The target is a carboxymuconolactone decarboxylase-like domain-containing protein, and the binder is a nanobody, numbered here sequentially along its chain.

Target sequence: MHSERFITGQKMLQQVDGKGGDAVIESLQDIAPDFARYLIEFPFGDIYSRPGLDLRSREIATVAALTALGNATPQLKVHIAAARHVGLTQEEIIEVIMQMAVYAGFPAALNGLFAAKEVFATR

Starting nanobody: QVQLQESGGGLVQPGGSLRLSCAASGDTSGVDLWGWYRQAPGHQRELVAVKTSGPVTDYTESVKGRFTISRDNARKMVYLQMNSLKPEDTAVYYCNALIFRPPDSDDGDIHYWGQGTQVTVSS

The predicted pose of the binder on its target:
């Protein structure tokens, strides 16, 4: 039960972020080990592992949601990198972020574009 | 191509402690999860503890707070520290190495198992 959700979540996390794990989740072990486990089990084990939407589409939705929130730039950068890993091009990621100007306004979209620029530059 | 050998099992009184060791050999660089499983007579093998290649761990509920999984990468060792042992912990304990396979692979994920070590908790 808990262990199955954890193993499924860890497998999904590696499909989204690549082999080598997620440094953000691992960095929480010293202060919030239970929360690090929850981040594996629920987002990845329970939600991302559902068959109704492929990983490309899930990362499009995630980048859109985090751009629109406007206050989650570190997590947006993580998911821009993940979107590339699951097969989105830089052009496609830019299109997703630009579209958020329609729904969340230009400041949120601009912050998202600057986050993408930083991620694209670190290769 | 991973080989696992457990040691450290034995007979212990309730409330006692044991430390299980698992020596890994071969190419361990691809292992995604390290784990300890156990199988009591008349029961199916169950997961006890699991650890990522990083610091994230999970435990079955009945051992949480009493058992600790750890790894020494330099020595290629995986440990299970078992404290406050109870008669219901009596089982053969198996070390496991799990390698995830891509989702479109015809192969399932790869499990490597040790031969097991007996732990008996009895007064």

The site is mostly helical. On the target, hydrophobic Phe6, Ile7 and Ile40 lie among several glutamines and charged residues such as Lys11, Arg37, Glu41 and, in a loop, Lys19. All structures and outcomes here are computed, not measured.

## Mutant 1

D58S, in CDR2, is predicted to bind better. The binder's Asp58 forms a salt bridge with target Arg37 but sits near the like-charged Glu41. Serine gives up the bridge, stays against target Phe6 and hydrogen-bonds to Glu41, so relief of repulsion plausibly explains the gain. This becomes the running best.

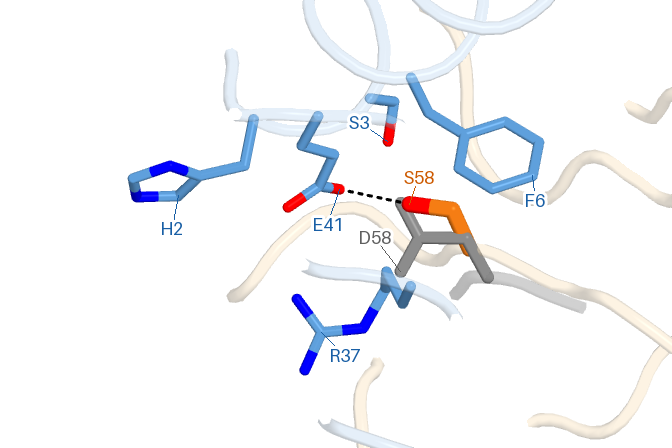
D58S near target Phe6, Arg37 and Glu41, with the old side chain gray, the new one orange and target residues blue. In every panel, a dashed line is a polar contact in that particular model; a bond that most other predictions lack is treated as absent in the text.

## Mutant 2

G30D, in CDR1, leaves predicted affinity about the same. Aspartate, like glycine, only grazes target Lys19 and forms no salt bridge. The running best stands.

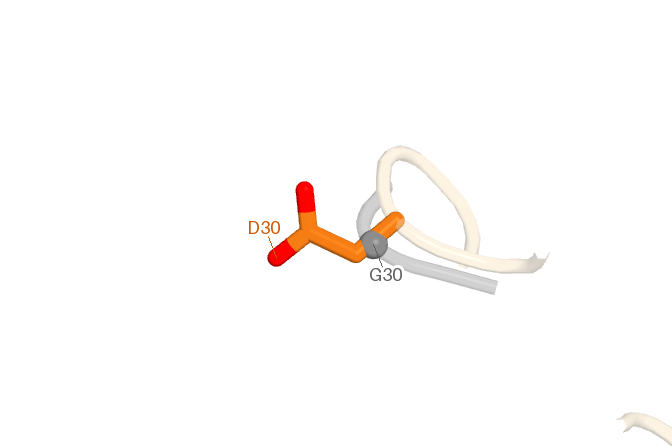
G30D, with no target residue close enough to draw.

## Mutant 3

With T57K and Y59N in CDR2 and L98V and F100L in CDR3, predicted affinity decreases sharply. Of the replaced residues, only Phe100 makes substantial contact, lying against target Ile7, Gln10, Lys11 and Gln14. Losing its ring is a plausible cause, but no reliable complex emerges to check this.

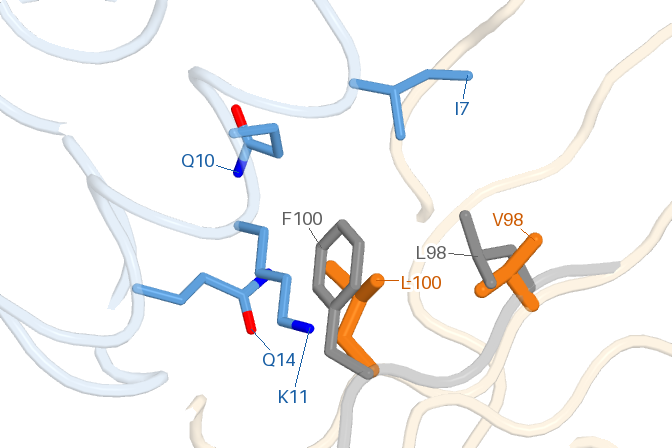
F100L and L98V overlaid on the earlier pose, near target Ile7, Gln10, Lys11 and Gln14.

## Mutant 4

D106E, in CDR3, makes little difference to predicted binding and is not kept. Neither acid holds a contact with the target. Binder Ser58 loses its hydrogen bond to target Glu41, suggesting that this bond is dispensable.

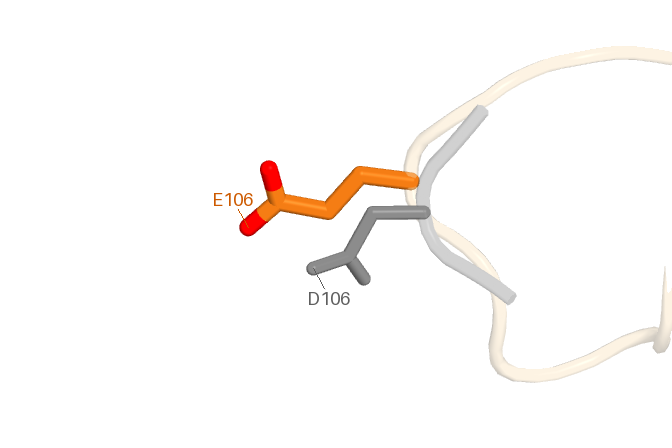
D106E, with no target residue in drawing range.

## Mutant 5

The combination V56L, S58D, L98R and P102G is predicted to bind much worse. It restores the acid that lay near target Glu41 and enlarges binder Val56, which rests on target Phe6, Arg37 and Ile40. The modelled pose is too uncertain to single out a cause.

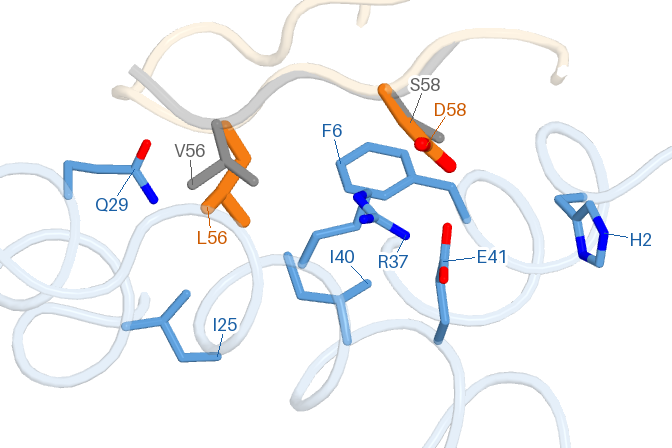
V56L and S58D overlaid on the earlier pose, near target Phe6, Arg37, Ile40 and Glu41.

## Mutant 6

D32V, F100Y, P103F and D109E together decrease predicted affinity greatly. In the running best, CDR1's Asp32 pairs with target Lys19 and hydrogen-bonds to Gln14, while CDR3's Asp109 pairs with target Lys11. Valine can make neither of Asp32's bonds, though without a dependable pose its share of the loss is unknown.

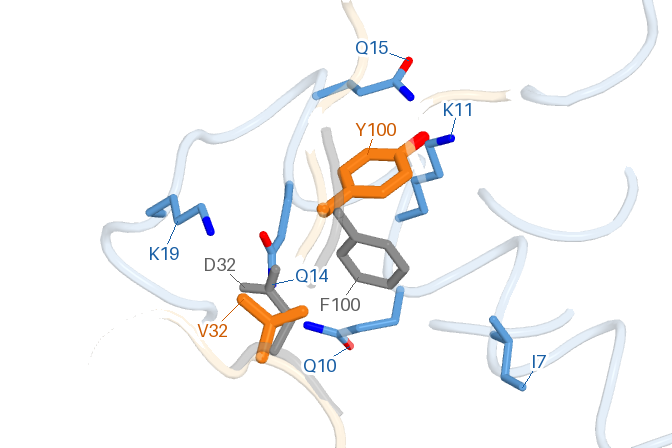
F100Y and D32V overlaid on the earlier pose, near target Lys11, Gln14 and Lys19.

## Mutant 7

Predicted binding is far worse with T52M, S58L, F100L and P103H. All the original residues touch the target: Thr52 and Ser58 at its Phe6, Phe100 around its Ile7, and Pro103 at its Gln15. The mutant cannot be placed with confidence, so the effects remain entangled.

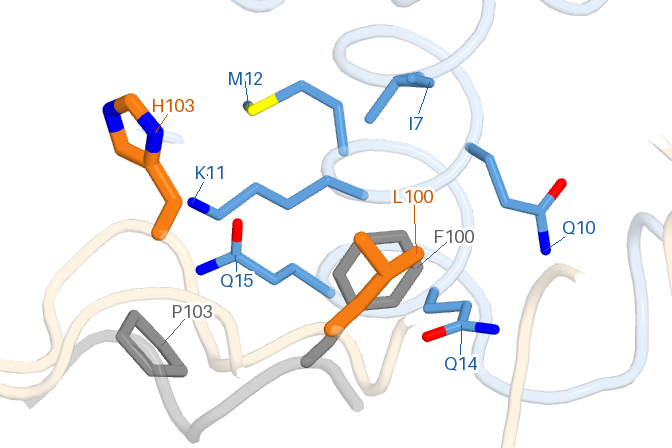
F100L and P103H near target Ile7, Lys11, Gln14 and Gln15.

## Mutant 8

L33V, V56L, R101G and G108E leave predicted affinity essentially level. In CDR1, the shorter Val33 withdraws from target Ile7 and Gln10, while Leu56 keeps target Phe6 and Ile40 and reaches Ile25, Glu26 and Gln29. These changes may offset each other, or each may matter little. The running best is unchanged.

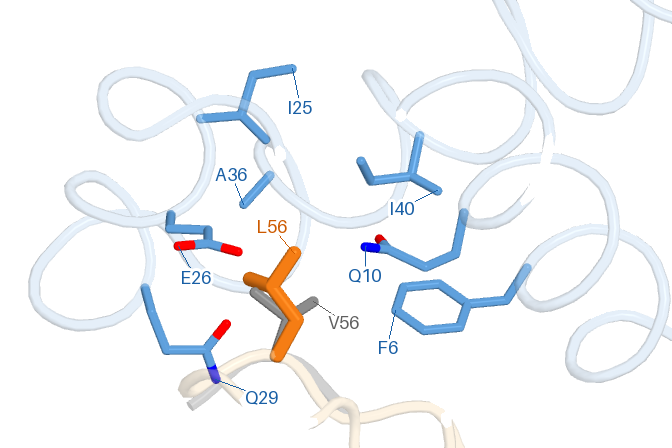
V56L among target Phe6, Ile25, Glu26, Gln29 and Ile40.

## Mutant 9

V50I, S58E and F100P produce a steep decrease in predicted affinity, and no trustworthy pose. Glutamate may revive the repulsion with target Glu41, while proline removes an aromatic ring and constrains the CDR3 backbone. Either could contribute.

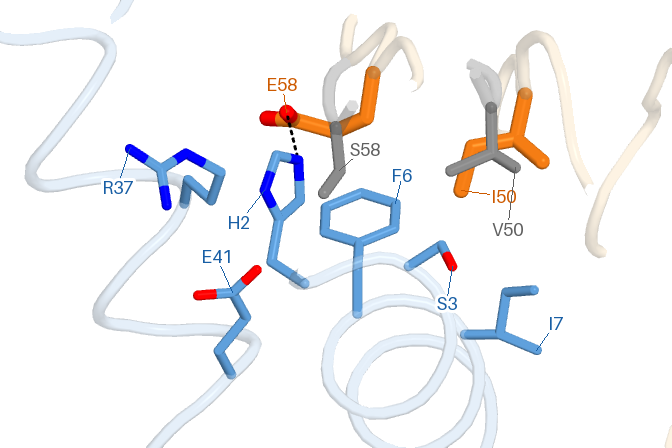
S58E and V50I near target Phe6, Ile7, Arg37 and Glu41.

## Mutant 10

The mutant carrying V56I, T57V, F100W and R101Y is predicted to bind far worse. Tryptophan is aromatic but may fit poorly where Phe100 meets the target helix. With several mutations and no convincing complex, that remains conjecture.

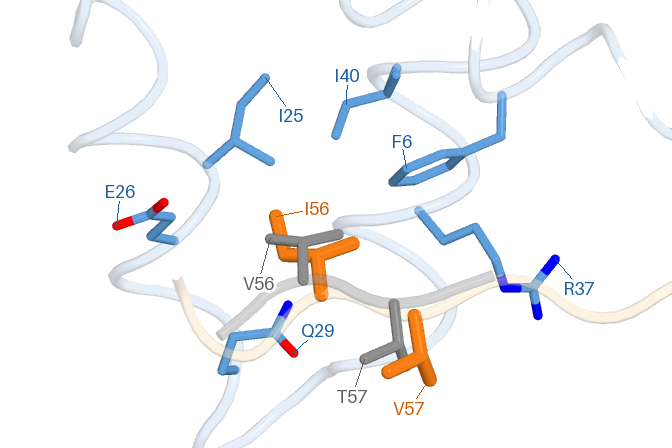
V56I and T57V near target Phe6, Gln29, Arg37 and Ile40.

## Mutant 11

Predicted affinity decreases with V50I, T57I, F100I and R101G. Ile100 retains target Gln10 and Lys11 and gains a backbone hydrogen bond to Lys19, but loses Ile7 and Gln14. Although Ile50 now reaches target Ile7, a branched side chain at 100 seems to cover the helix less well than a flat ring.

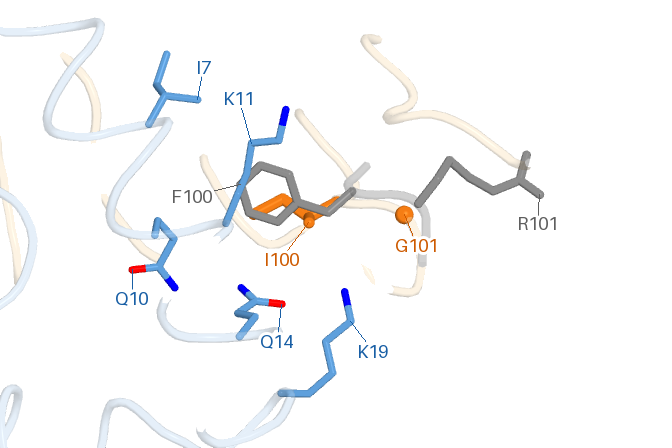
F100I and R101G near target Ile7, Gln10, Lys11, Gln14 and Lys19.

## Mutant 12

T57V, F100W and D109E are predicted to bind much worse. The resulting pose is unreliable, so contacts cannot explain the loss. This mutant shares T57V and F100W with mutant 10, which casts suspicion on that pair without separating them.

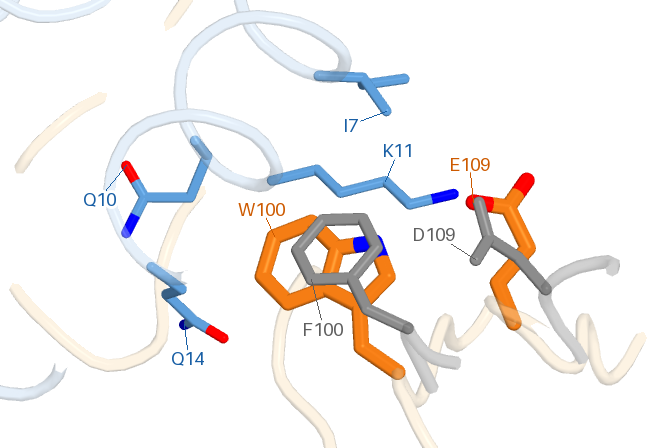
F100W and D109E near target Ile7, Gln10, Lys11 and Gln14.

## Mutant 13

With D32N, L33M, P103M and D109E, predicted affinity falls a long way. Asn32 keeps the hydrogen bond to target Gln14 but has no charge to pair with Lys19, and the longer Glu109 loses the salt bridge to target Lys11. Met33 adds contact with target Phe6, while Phe100 slips off Ile7. The lost charge pairs are a likely explanation.

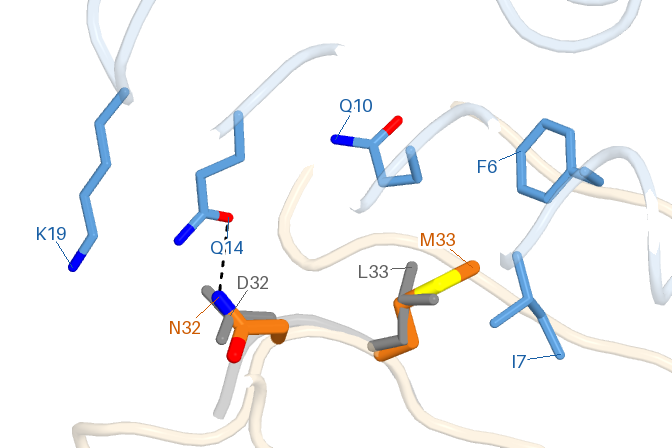
L33M and D32N near target Phe6, Ile7, Gln14 and Lys19.

## Mutant 14

D32L, G54T, P55V and R101K are predicted to bind worse. Leu32 rests against target Gln10, Lys11 and Gln14 but gives up aspartate's hydrogen bond and salt bridge. Binder Phe100 also shifts from target Ile7 and Gln10 toward Gln15. Nonpolar packing appears a poor substitute here.

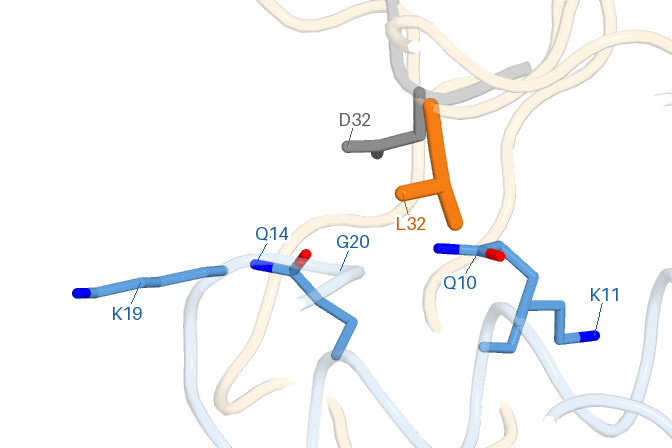
D32L near target Gln10, Lys11, Gln14 and Lys19.

## Mutant 15

L33V, T52A, G54S and T57P decrease predicted affinity. Ala52 preserves threonine's contacts with target Phe6 and Gln10, but the unmutated Val56 loses target Phe6 and Ile40. The neighbouring proline or serine may reshape CDR2 and pull it from this hydrophobic patch.

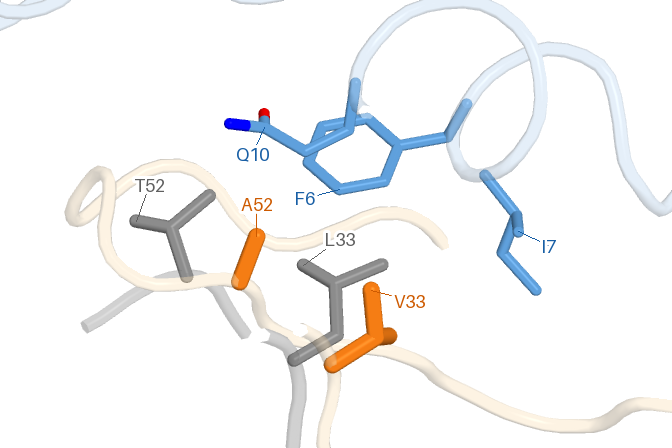
T52A and L33V near target Phe6, Ile7 and Gln10.

## Mutant 16

S53A, P55G and P103L increase predicted affinity. Leu103 keeps proline's contact with target Gln15 and extends to Lys11. Gly55 gives up packing on target Glu26 and Gln29, but the backbones of binder Gly54 and Val56 now hydrogen-bond to Gln29, perhaps because the loop is freer. Binder Gly30 also gains a backbone bond to target Lys19, while Ala53 makes no lasting contact. The mutations share the credit and form the new running best.

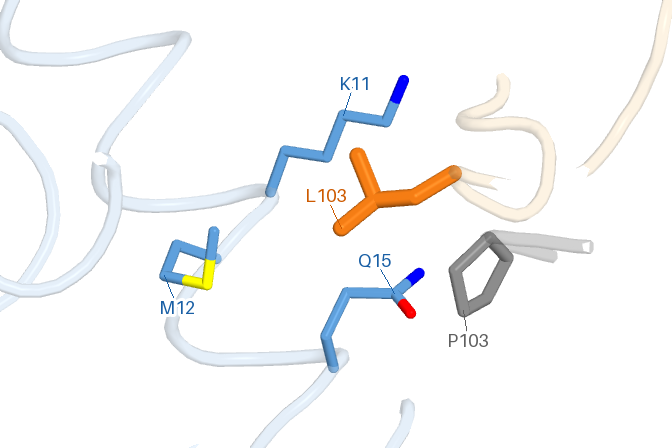
P103L near target Lys11, Met12 and Gln15.

## Mutant 17

Adding G30D, L33V, D107E and G108P gives a design predicted to bind better, and all are carried forward. Asp30 keeps the backbone bond to target Lys19 and now packs against it. Val33 leaves target Ile7, and Glu107 and Pro108 stay clear of the target. G30D alone was neutral on an earlier design, so the contacts explain this gain only partly.

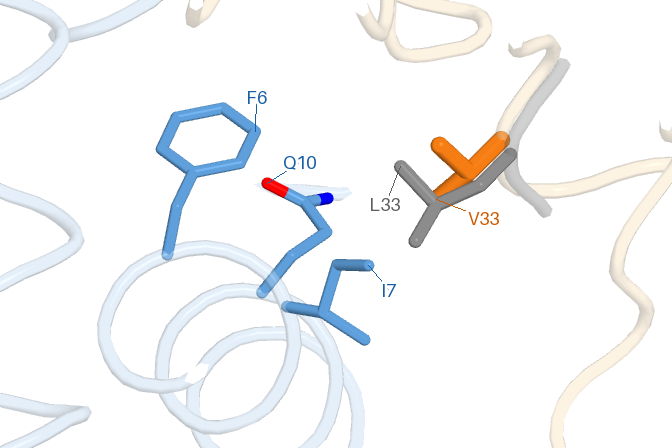
L33V near target Phe6, Ile7 and Gln10.

## Mutant 18

S58W leaves predicted affinity about where it is. Tryptophan keeps target Phe6 and adds Ser3 and Arg37. Binder Thr57 gains a hydrogen bond to target Gln29 as Val56 loses its packing there. The extra bulk is tolerated without evident benefit, and serine stays.

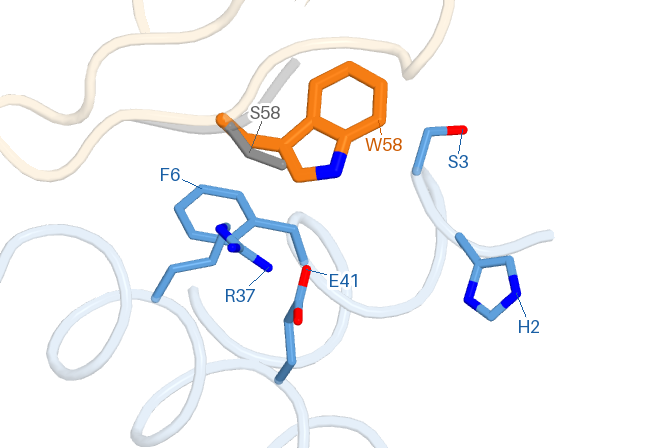
S58W near target Ser3, Phe6, Arg37 and Glu41.

## What the target wants

The best design is mutant 17, which carries G30D, L33V, S53A, P55G, D58S, P103L, D107E and G108P. It is predicted to bind far better than the start, with a confidently modelled interface.

Final nanobody: QVQLQESGGGLVQPGGSLRLSCAASGDTSDVDVWGWYRQAPGHQRELVAVKTAGGVTSYTESVKGRFTISRDNARKMVYLQMNSLKPEDTAVYYCNALIFRPLDSDEPDIHYWGQGTQVTVSS

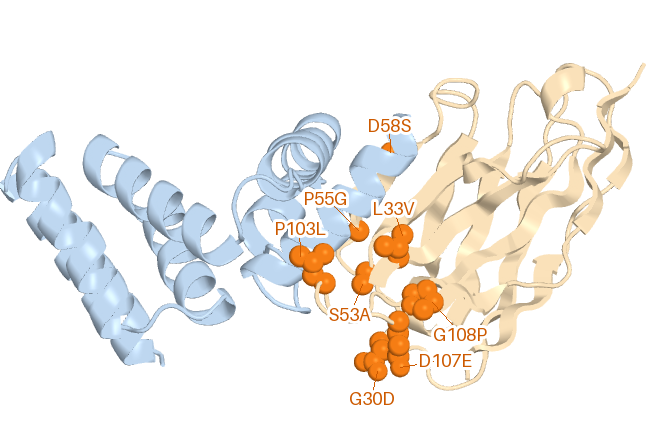
The final complex, with the target pale blue, the binder pale orange and side chains that differ from the start as orange spheres.

The predictions favor covering the target's Phe6 and Ile7. Binder Val50, Thr52, Val56 and Ser58 gather around Phe6, with Val56 also reaching Ile40, while framework Leu47 and CDR3's Phe100 meet Ile7. Every mutant that replaces Phe100 is predicted to bind worse, although none changes it alone.

Around this patch, they favor aspartates at binder positions 32 and 109, paired with target Lys19 and Lys11. Position 58, near target Glu41, suits an uncharged residue, whether small serine or large tryptophan. Leucine at 103, against target Lys11, Met12 and Gln15, and glycine at 55 are favored as part of a group.

The changes to avoid are an acid at 58, replacement of Phe100, loss of the charge at 32 and lengthening of Asp109. Only the first rests on a single-mutation comparison; the others are inferred from combinations.